The target was a Rieske (2Fe-2S) protein from Cohnella: MKQVVCSSDDLVPGQKRAVQIGLRSVVLVRMNSGEYCALLNVCPHQGARLSDGELTGTTLPADVGEYVFGRENEVLRCPWHRWEFDVTSGNALFNDRRACVKRYEVTVEEGNVVIHY

The starting binder was a 70-residue minibinder: NKKLEKKYDLLKRAVIRHFYIAYKEKKYSKKERKKILKAFYKKFGKGRSFEEYEKSVIREFERQTGIFLQ

A model of the two together, with the target as the first chain:
Amino acid sequence: MKQVVCSSDDLVPGQKRAVQIGLRSVVLVRMNSGEYCALLNVCPHQGARLSDGELTGTTLPADVGEYVFGRENEVLRCPWHRWEFDVTSGNALFNDRRACVKRYEVTVEEGNVVIHY
Amino acid sequence: NKKLEKKYDLLKRAVIRHFYIAYKEKKYSKKERKKILKAFYKKFGKGRSFEEYEKSVIREFERQTGIFLQ
Repeated sequence: MKQVVCSSDDLVPGQKRAVQIGLRSVVLVRMNSGEYCALLNVCPHQGARLSDGELTGTTLPADVGEYVFGRENEVLRCPWHRWEFDVTSGNALFNDRRACVKRYEVTVEEGNVVIHY
Repeated sequence: NKKLEKKYDLLKRAVIRHFYIAYKEKKYSKKERKKILKAFYKKFGKGRSFEEYEKSVIREFERQTGIFLQ
């Protein structure tokens, strides 16, 4: 199944939007690369709407007392308990339980963003 | 102040990364935790006691990772 959800220029890089796919809410993300990702709009922890969270980056390896920040607009942070999800895989970062969010394939077809489900 | 809150959030996330790495590498201990916290506290702990800072970081680590520290 597939559904056109918007024009390919409706989101600028760094924006996210909740969209309806059948009976499910999905969060569509446009990364700084210009590529789209889509995740189920439900945090697996307690069911928060991920679209209400922050599209952000995450910390990268650094020496103790220092920090490096990167991957801006590739990490979706849940608004309730700040679980961080890699938008490209749906996997939680820094989560011993290997929590994940369902990922949907996204294509751009004839100038439209298409979600496959 | 939102700018200060954002800075503290980024620093807390950095400490959480170090806790997580220490935990996954089986090097985590209360001693290692204090060492990491002290390294960041000198740069960022102004306006809060070390104990309040430590409690805040541990609470956030457990919330964000699902790992409960001993």

The site consisted mostly of loops. Target residues 57 to 69 offered backbone groups and the nonpolar surfaces of Val64, Tyr67 and Phe69, while Arg77, Arg82 and Glu84 formed a charged patch on the strands, and another loop carried Phe94 and Asp96. The structures were modeled rather than measured, so every effect on binding should be read as a prediction.

The first design changed binder leucine 11 to isoleucine and phenylalanine 40 to asparagine. Leu11, in helix 1, had rested on target Tyr67, and Phe40, in helix 2, on target Val64, Gly65 and Glu66. Predicted binding was reduced. Ile11 kept its contact, but Asn40 traded the ring's packing for a hydrogen bond to target Tyr67, and binder His18 and Ala39 left target Val64. Uncovering that loop probably contributed.

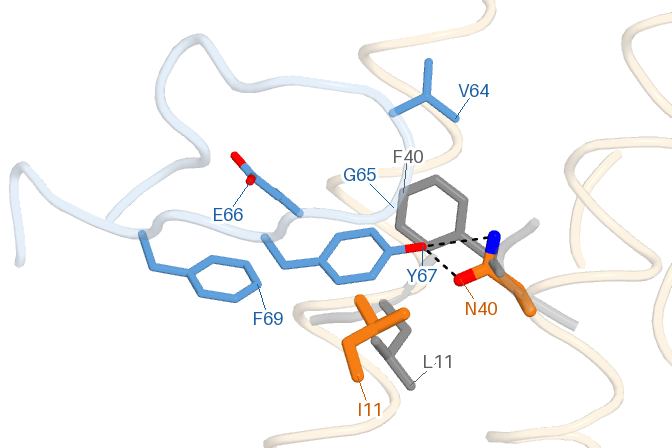
Phenylalanine 40 to asparagine and leucine 11 to isoleucine near target Val64 and Tyr67, with old side chains gray, new ones orange and target residues blue. These views use one predicted model apiece and draw its polar contacts as dashes; the text follows the consensus of the predictions, so the two can differ.

Phenylalanine 40 to methionine replaced the same loop-covering ring on its own. This was predicted to be harmful. Met40 packed only against target Gly65, suggesting that a flexible chain covered the loop less well than a flat ring.

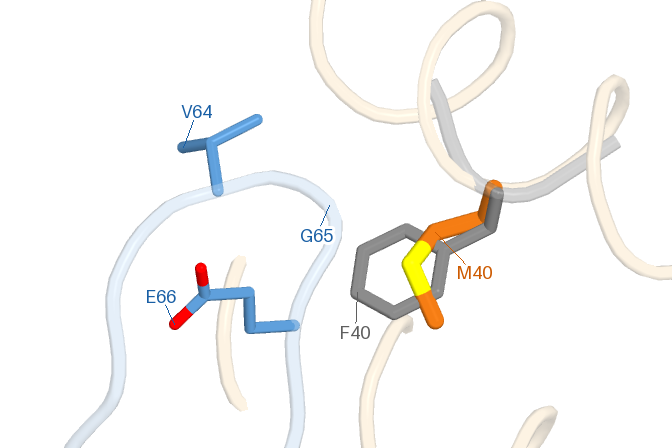
Phenylalanine 40 to methionine, beside target Val64, Gly65 and Glu66.

Next came leucine 10 to isoleucine and, in helix 3, glutamine 64 to arginine. The old residues had touched target Phe69 and Arg82, respectively. The design was predicted to bind more tightly and became the current lead. Ile10 now also reached target Tyr67, while Arg64, despite nearby target Arg77, formed a salt bridge with Glu84 and hydrogen-bonded through its backbone to Asn95. Either broader nonpolar packing or the new polar contacts could have accounted for it.

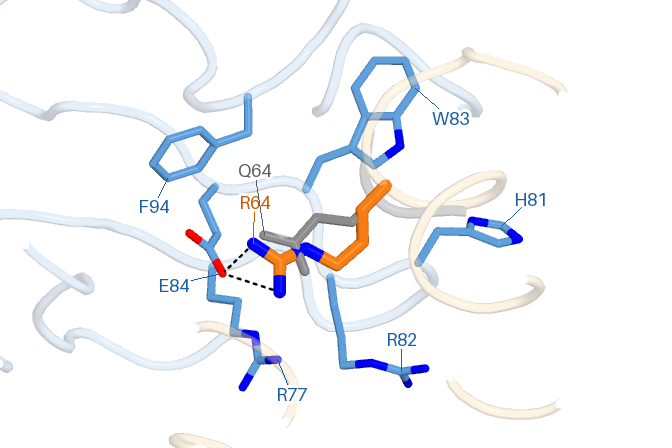
Glutamine 64 to arginine, among target Arg77, Arg82 and Glu84.

Phenylalanine 40 to tyrosine added a hydroxyl to the ring lying across target residues 64 to 66. The result was a predicted gain, and the mutation was kept. Tyr40 preserved the packing and hydrogen-bonded to the backbone of target Asp63, Gly65 and Glu66. It likely suited a loop that offered both a surface to cover and peptide groups to satisfy.

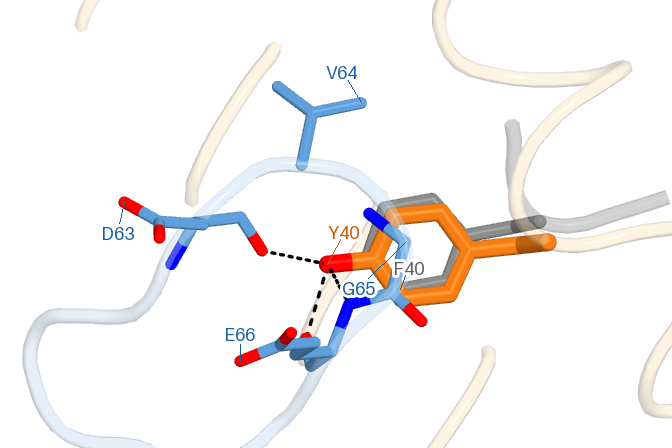
Phenylalanine 40 to tyrosine, along target Asp63 to Glu66.

Lysine 6 to arginine and phenylalanine 44 to histidine altered two residues with no lasting hold on the target. Predicted binding was essentially unchanged, so the current lead stood. His44 stayed off the interface, while Arg6 formed salt bridges with target Glu54 and Glu72. Exposed ion pairs often barely repay the cost of shedding water, which may have applied here.

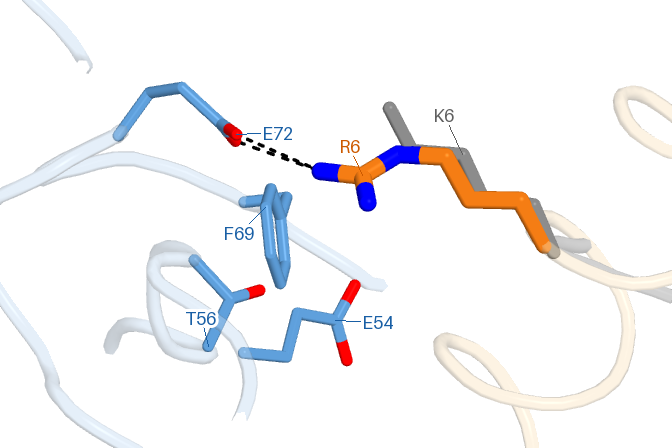
Lysine 6 to arginine, near target Glu54 and Glu72.

Another design combined lysine 7 to glutamate, histidine 18 to glutamine, phenylalanine 44 to histidine and arginine 63 to serine. Lys7 and Phe44 had lacked stable target partners, His18 had touched target Ala62 and Val64, and Arg63 had contacted target His81 and Trp83, close to Arg82. Together they were predicted to be beneficial, and all were carried forward.

Glu7 hydrogen-bonded to target Tyr67, Gln18 reproduced the histidine's contacts, and His44 remained uninvolved. Ser63 kept its backbone hydrogen bond to target Trp83 and perhaps relieved charge repulsion, though no mutation could be credited alone. Elsewhere, binder Tyr23 engaged target Asp96, and binder Arg64 lost its apparently dispensable salt bridge.

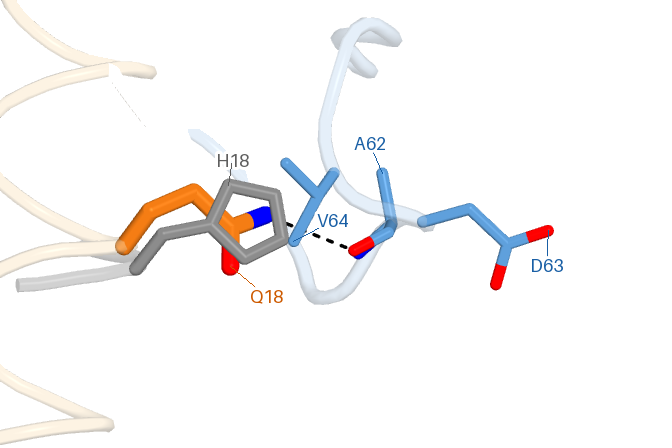
Histidine 18 to glutamine, beside target Ala62, Asp63 and Val64.

Alanine 14 to proline and alanine 39 to valine replaced small residues lying against target Tyr67 and Val64, respectively. The predicted loss was large, and both were dropped. The binder could not be placed reliably, leaving no contacts to interpret. Proline lacks the amide hydrogen a helix needs, so distortion of helix 1 was a plausible cause.

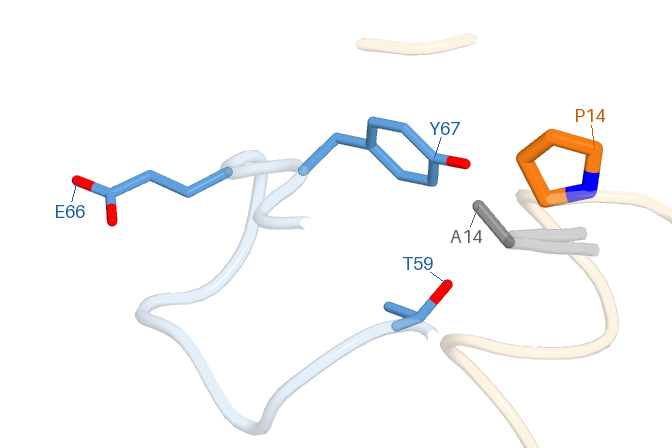
Alanine 14 to proline, near target Thr59, Glu66 and Tyr67.

Glutamate 25 to alanine, at a position without a regular target contact, accompanied tyrosine 40 to phenylalanine, which removed the hydroxyl bonded to the target loop. This design was predicted to bind more weakly than the current lead. Phe40 still covered target Val64 and Gly65 but made no hydrogen bonds to the loop. With Ala25 also off the interface, the missing hydroxyl was the likelier explanation.

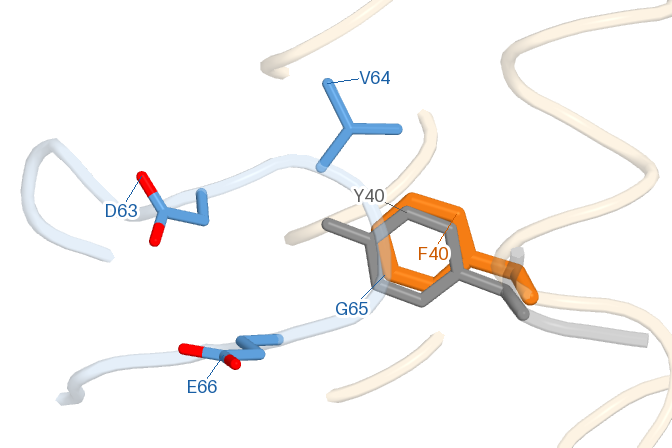
Tyrosine 40 to phenylalanine, along target Asp63 to Glu66.

Alanine 39 to glutamate was then paired with serine 63 to histidine. Ala39 had leaned on target Val64, and the backbone of Ser63 had bonded to target Trp83. The pair was predicted to be deleterious and was discarded. Both contacts survived and His63 added packing on target His81, but binder Glu7 lost its bond to target Tyr67. Placing a carboxylate near the target's acidic Asp63 and Glu66 may have been costly.

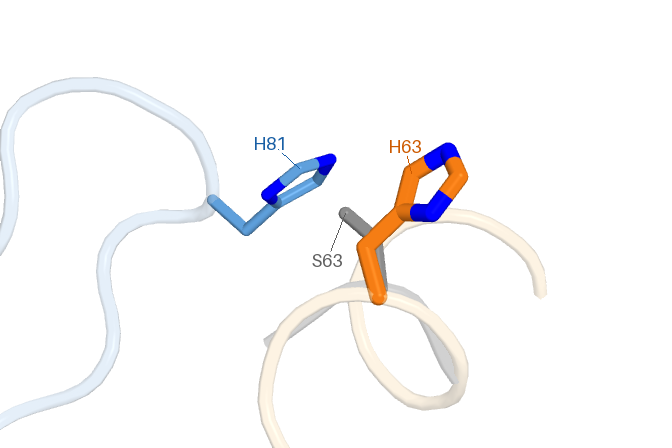
Serine 63 to histidine, beside target His81.

Arginine 13 to asparagine came with arginine 64 to leucine. Arg13 had reached from helix 1 to hydrogen-bond with target Thr56 and the Gly57 backbone, lie against Phe69 and pair with Glu84; Arg64 had rested on target Arg82. Predicted binding was reduced relative to the current lead. Leu64 kept that packing, while Asn13 hydrogen-bonded to target Thr58, Thr59 and Glu84. A short, neutral amide probably could not replace arginine's reach and charge.

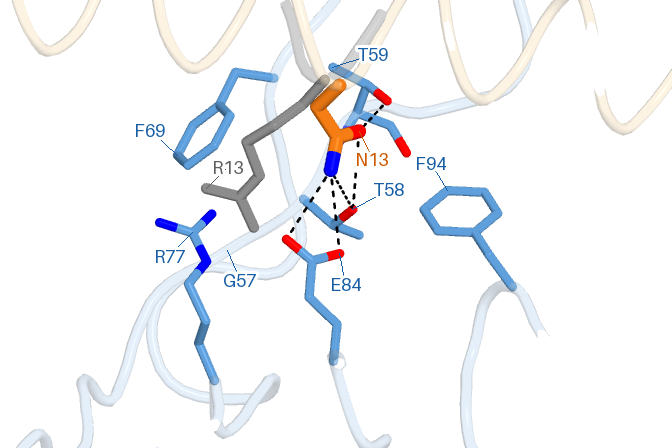
Arginine 13 to asparagine, among target Thr58, Thr59 and Glu84.

Glutamate 7 to tyrosine and alanine 39 to glycine changed the residues that had bonded to target Tyr67 and leaned on target Val64. Predicted binding was improved, making this the current lead. Tyr7 packed against target Tyr67, whereas Gly39 only grazed Val64 and Gly65. Contact between the aromatic rings seemed the readier explanation, although neither mutation was tried separately.

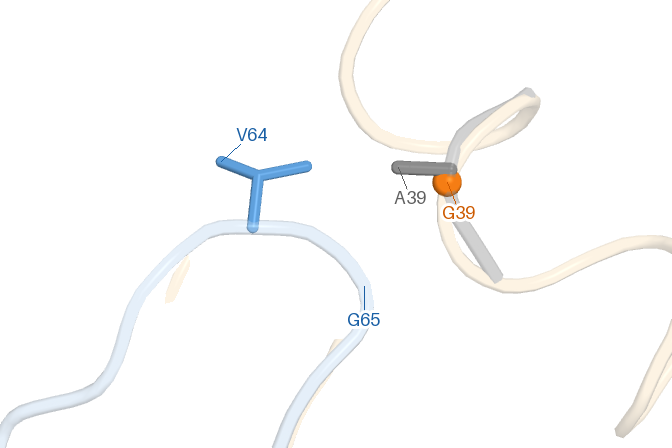
Alanine 39 to glycine, beside target Val64 and Gly65.

The following design took tyrosine 7 to aspartate, alanine 14 to glutamine, isoleucine 36 to valine and glutamate 60 to leucine. Tyr7 and Ala14 had packed against target Tyr67, while Ile36 and Glu60 had merely brushed target Val64 and Arg82. It was predicted to bind far more weakly and was set aside. Asp7 and Val36 scarcely reached the target, and Leu60 had no stable partner. Gln14 found backbone hydrogen bonds at target Leu60 and Val68, but its bulk in a close-fitting spot, along with the lost aromatic contact, may have outweighed them.

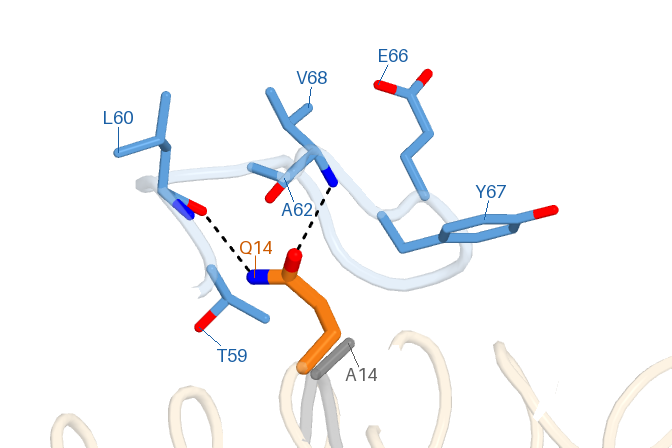
Alanine 14 to glutamine, among target Thr59, Leu60, Tyr67 and Val68.

Arginine 13 to leucine and arginine 64 to proline again replaced the partners of target Glu84 and Arg82. A large predicted loss left the current lead in place. No dependable binding arrangement emerged, but removing Arg13's polar contacts while putting proline into helix 3 could have disturbed both interface and fold.

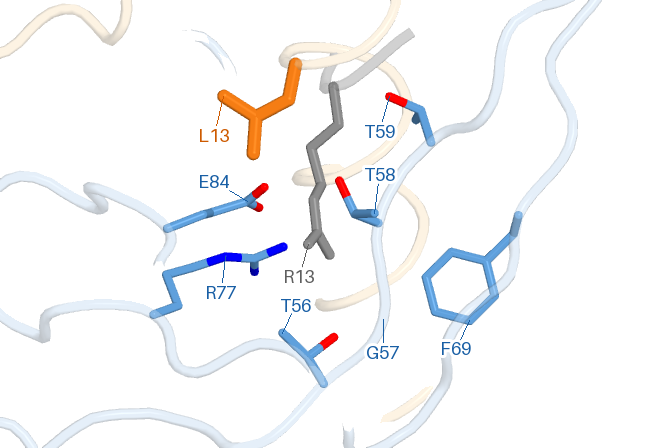
Arginine 13 to leucine, near target Thr56, Gly57 and Glu84.

Arginine 13 to leucine was also combined with tyrosine 23 to asparagine, whose original ring had packed on and hydrogen-bonded to target Asp96. These mutations were predicted to be harmful, though less severely, and were not kept. Leu13 made only glancing contacts around target Glu84, and Asn23 hardly reached Asp96. Leucine, with no side-chain hydrogen bonds to offer, seemed poorly matched to this polar spot.

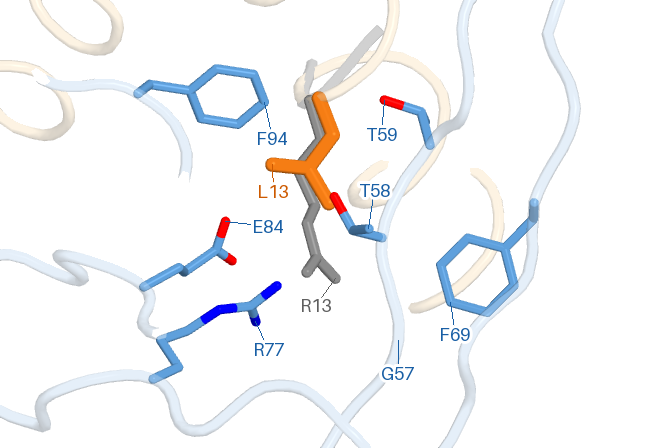
Arginine 13 to leucine, among target Thr59, Glu84 and Phe94.

Isoleucine 10 to lysine put a charge on the residue lying against target Tyr67 and Phe69. Predicted binding was reduced, so isoleucine stayed. Lys10 still touched both rings, but binder Tyr23 lost its hold on target Asp96. The local contacts did not explain the result; partial burial of the charge was one possibility.

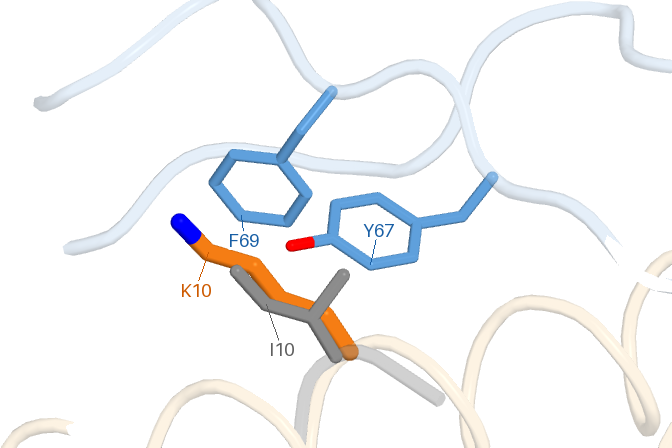
Isoleucine 10 to lysine, beside target Tyr67 and Phe69.

A further design changed leucine 11 to arginine, arginine 13 to proline, arginine 17 to tyrosine and glutamate 60 to asparagine. Leu11 had touched target Tyr67, Arg13 had paired with target Glu84, and Glu60 had skimmed target Arg82. Arg17 had bonded to the target's Thr59 backbone and lain along Leu60, Pro61 and Phe94. The combination was predicted to be strongly deleterious and was rejected. The complex could not be modeled with confidence, plausibly because helix 1 acquired a proline while losing its central arginines.

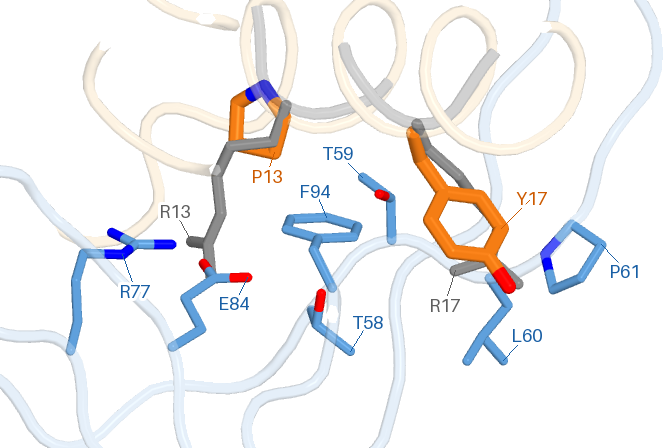
Arginine 13 to proline and arginine 17 to tyrosine, near target Thr59, Pro61, Glu84 and Phe94.

The best design overall was the one that introduced Tyr7 and Gly39, retaining Ile10, Gln18, Tyr40, His44, Ser63 and Arg64 from earlier leads. It had a confidently modeled interface and was predicted to bind far more tightly than the start.

Its sequence was: NKKLEKYYDILKRAVIRQFYIAYKEKKYSKKERKKILKGYYKKHGKGRSFEEYEKSVIREFESRTGIFLQ

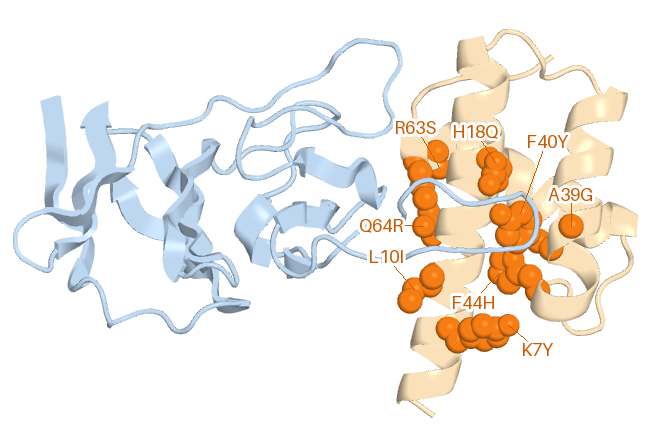
The final complex, with the target pale blue, the binder pale orange and side chains that differ from the start as orange spheres.

The predictions favored a binder whose first helix carried most of the interface. That meant long, polar Arg13 reaching target Thr56, Gly57 and Glu84, Arg17 following target Thr59 to Pro61, and aromatic or aliphatic residues at 7, 10 and 11, with a small alanine at 14, around target Tyr67 and Phe69. The clearest isolated preference was for tyrosine at binder position 40, covering target Val64 to Glu66 while bonding to their backbone. Binder Tyr20, Tyr23 and Lys24 met the target's Phe94 to Asp96 loop, and small residues at 39 and 63 were favored, though only in combinations. The predictions argued against helical prolines, lysine at 10, nonaromatic residues at 40 and designs that gave up Arg13, and they did not reward added hydrogen bonds or salt bridges automatically.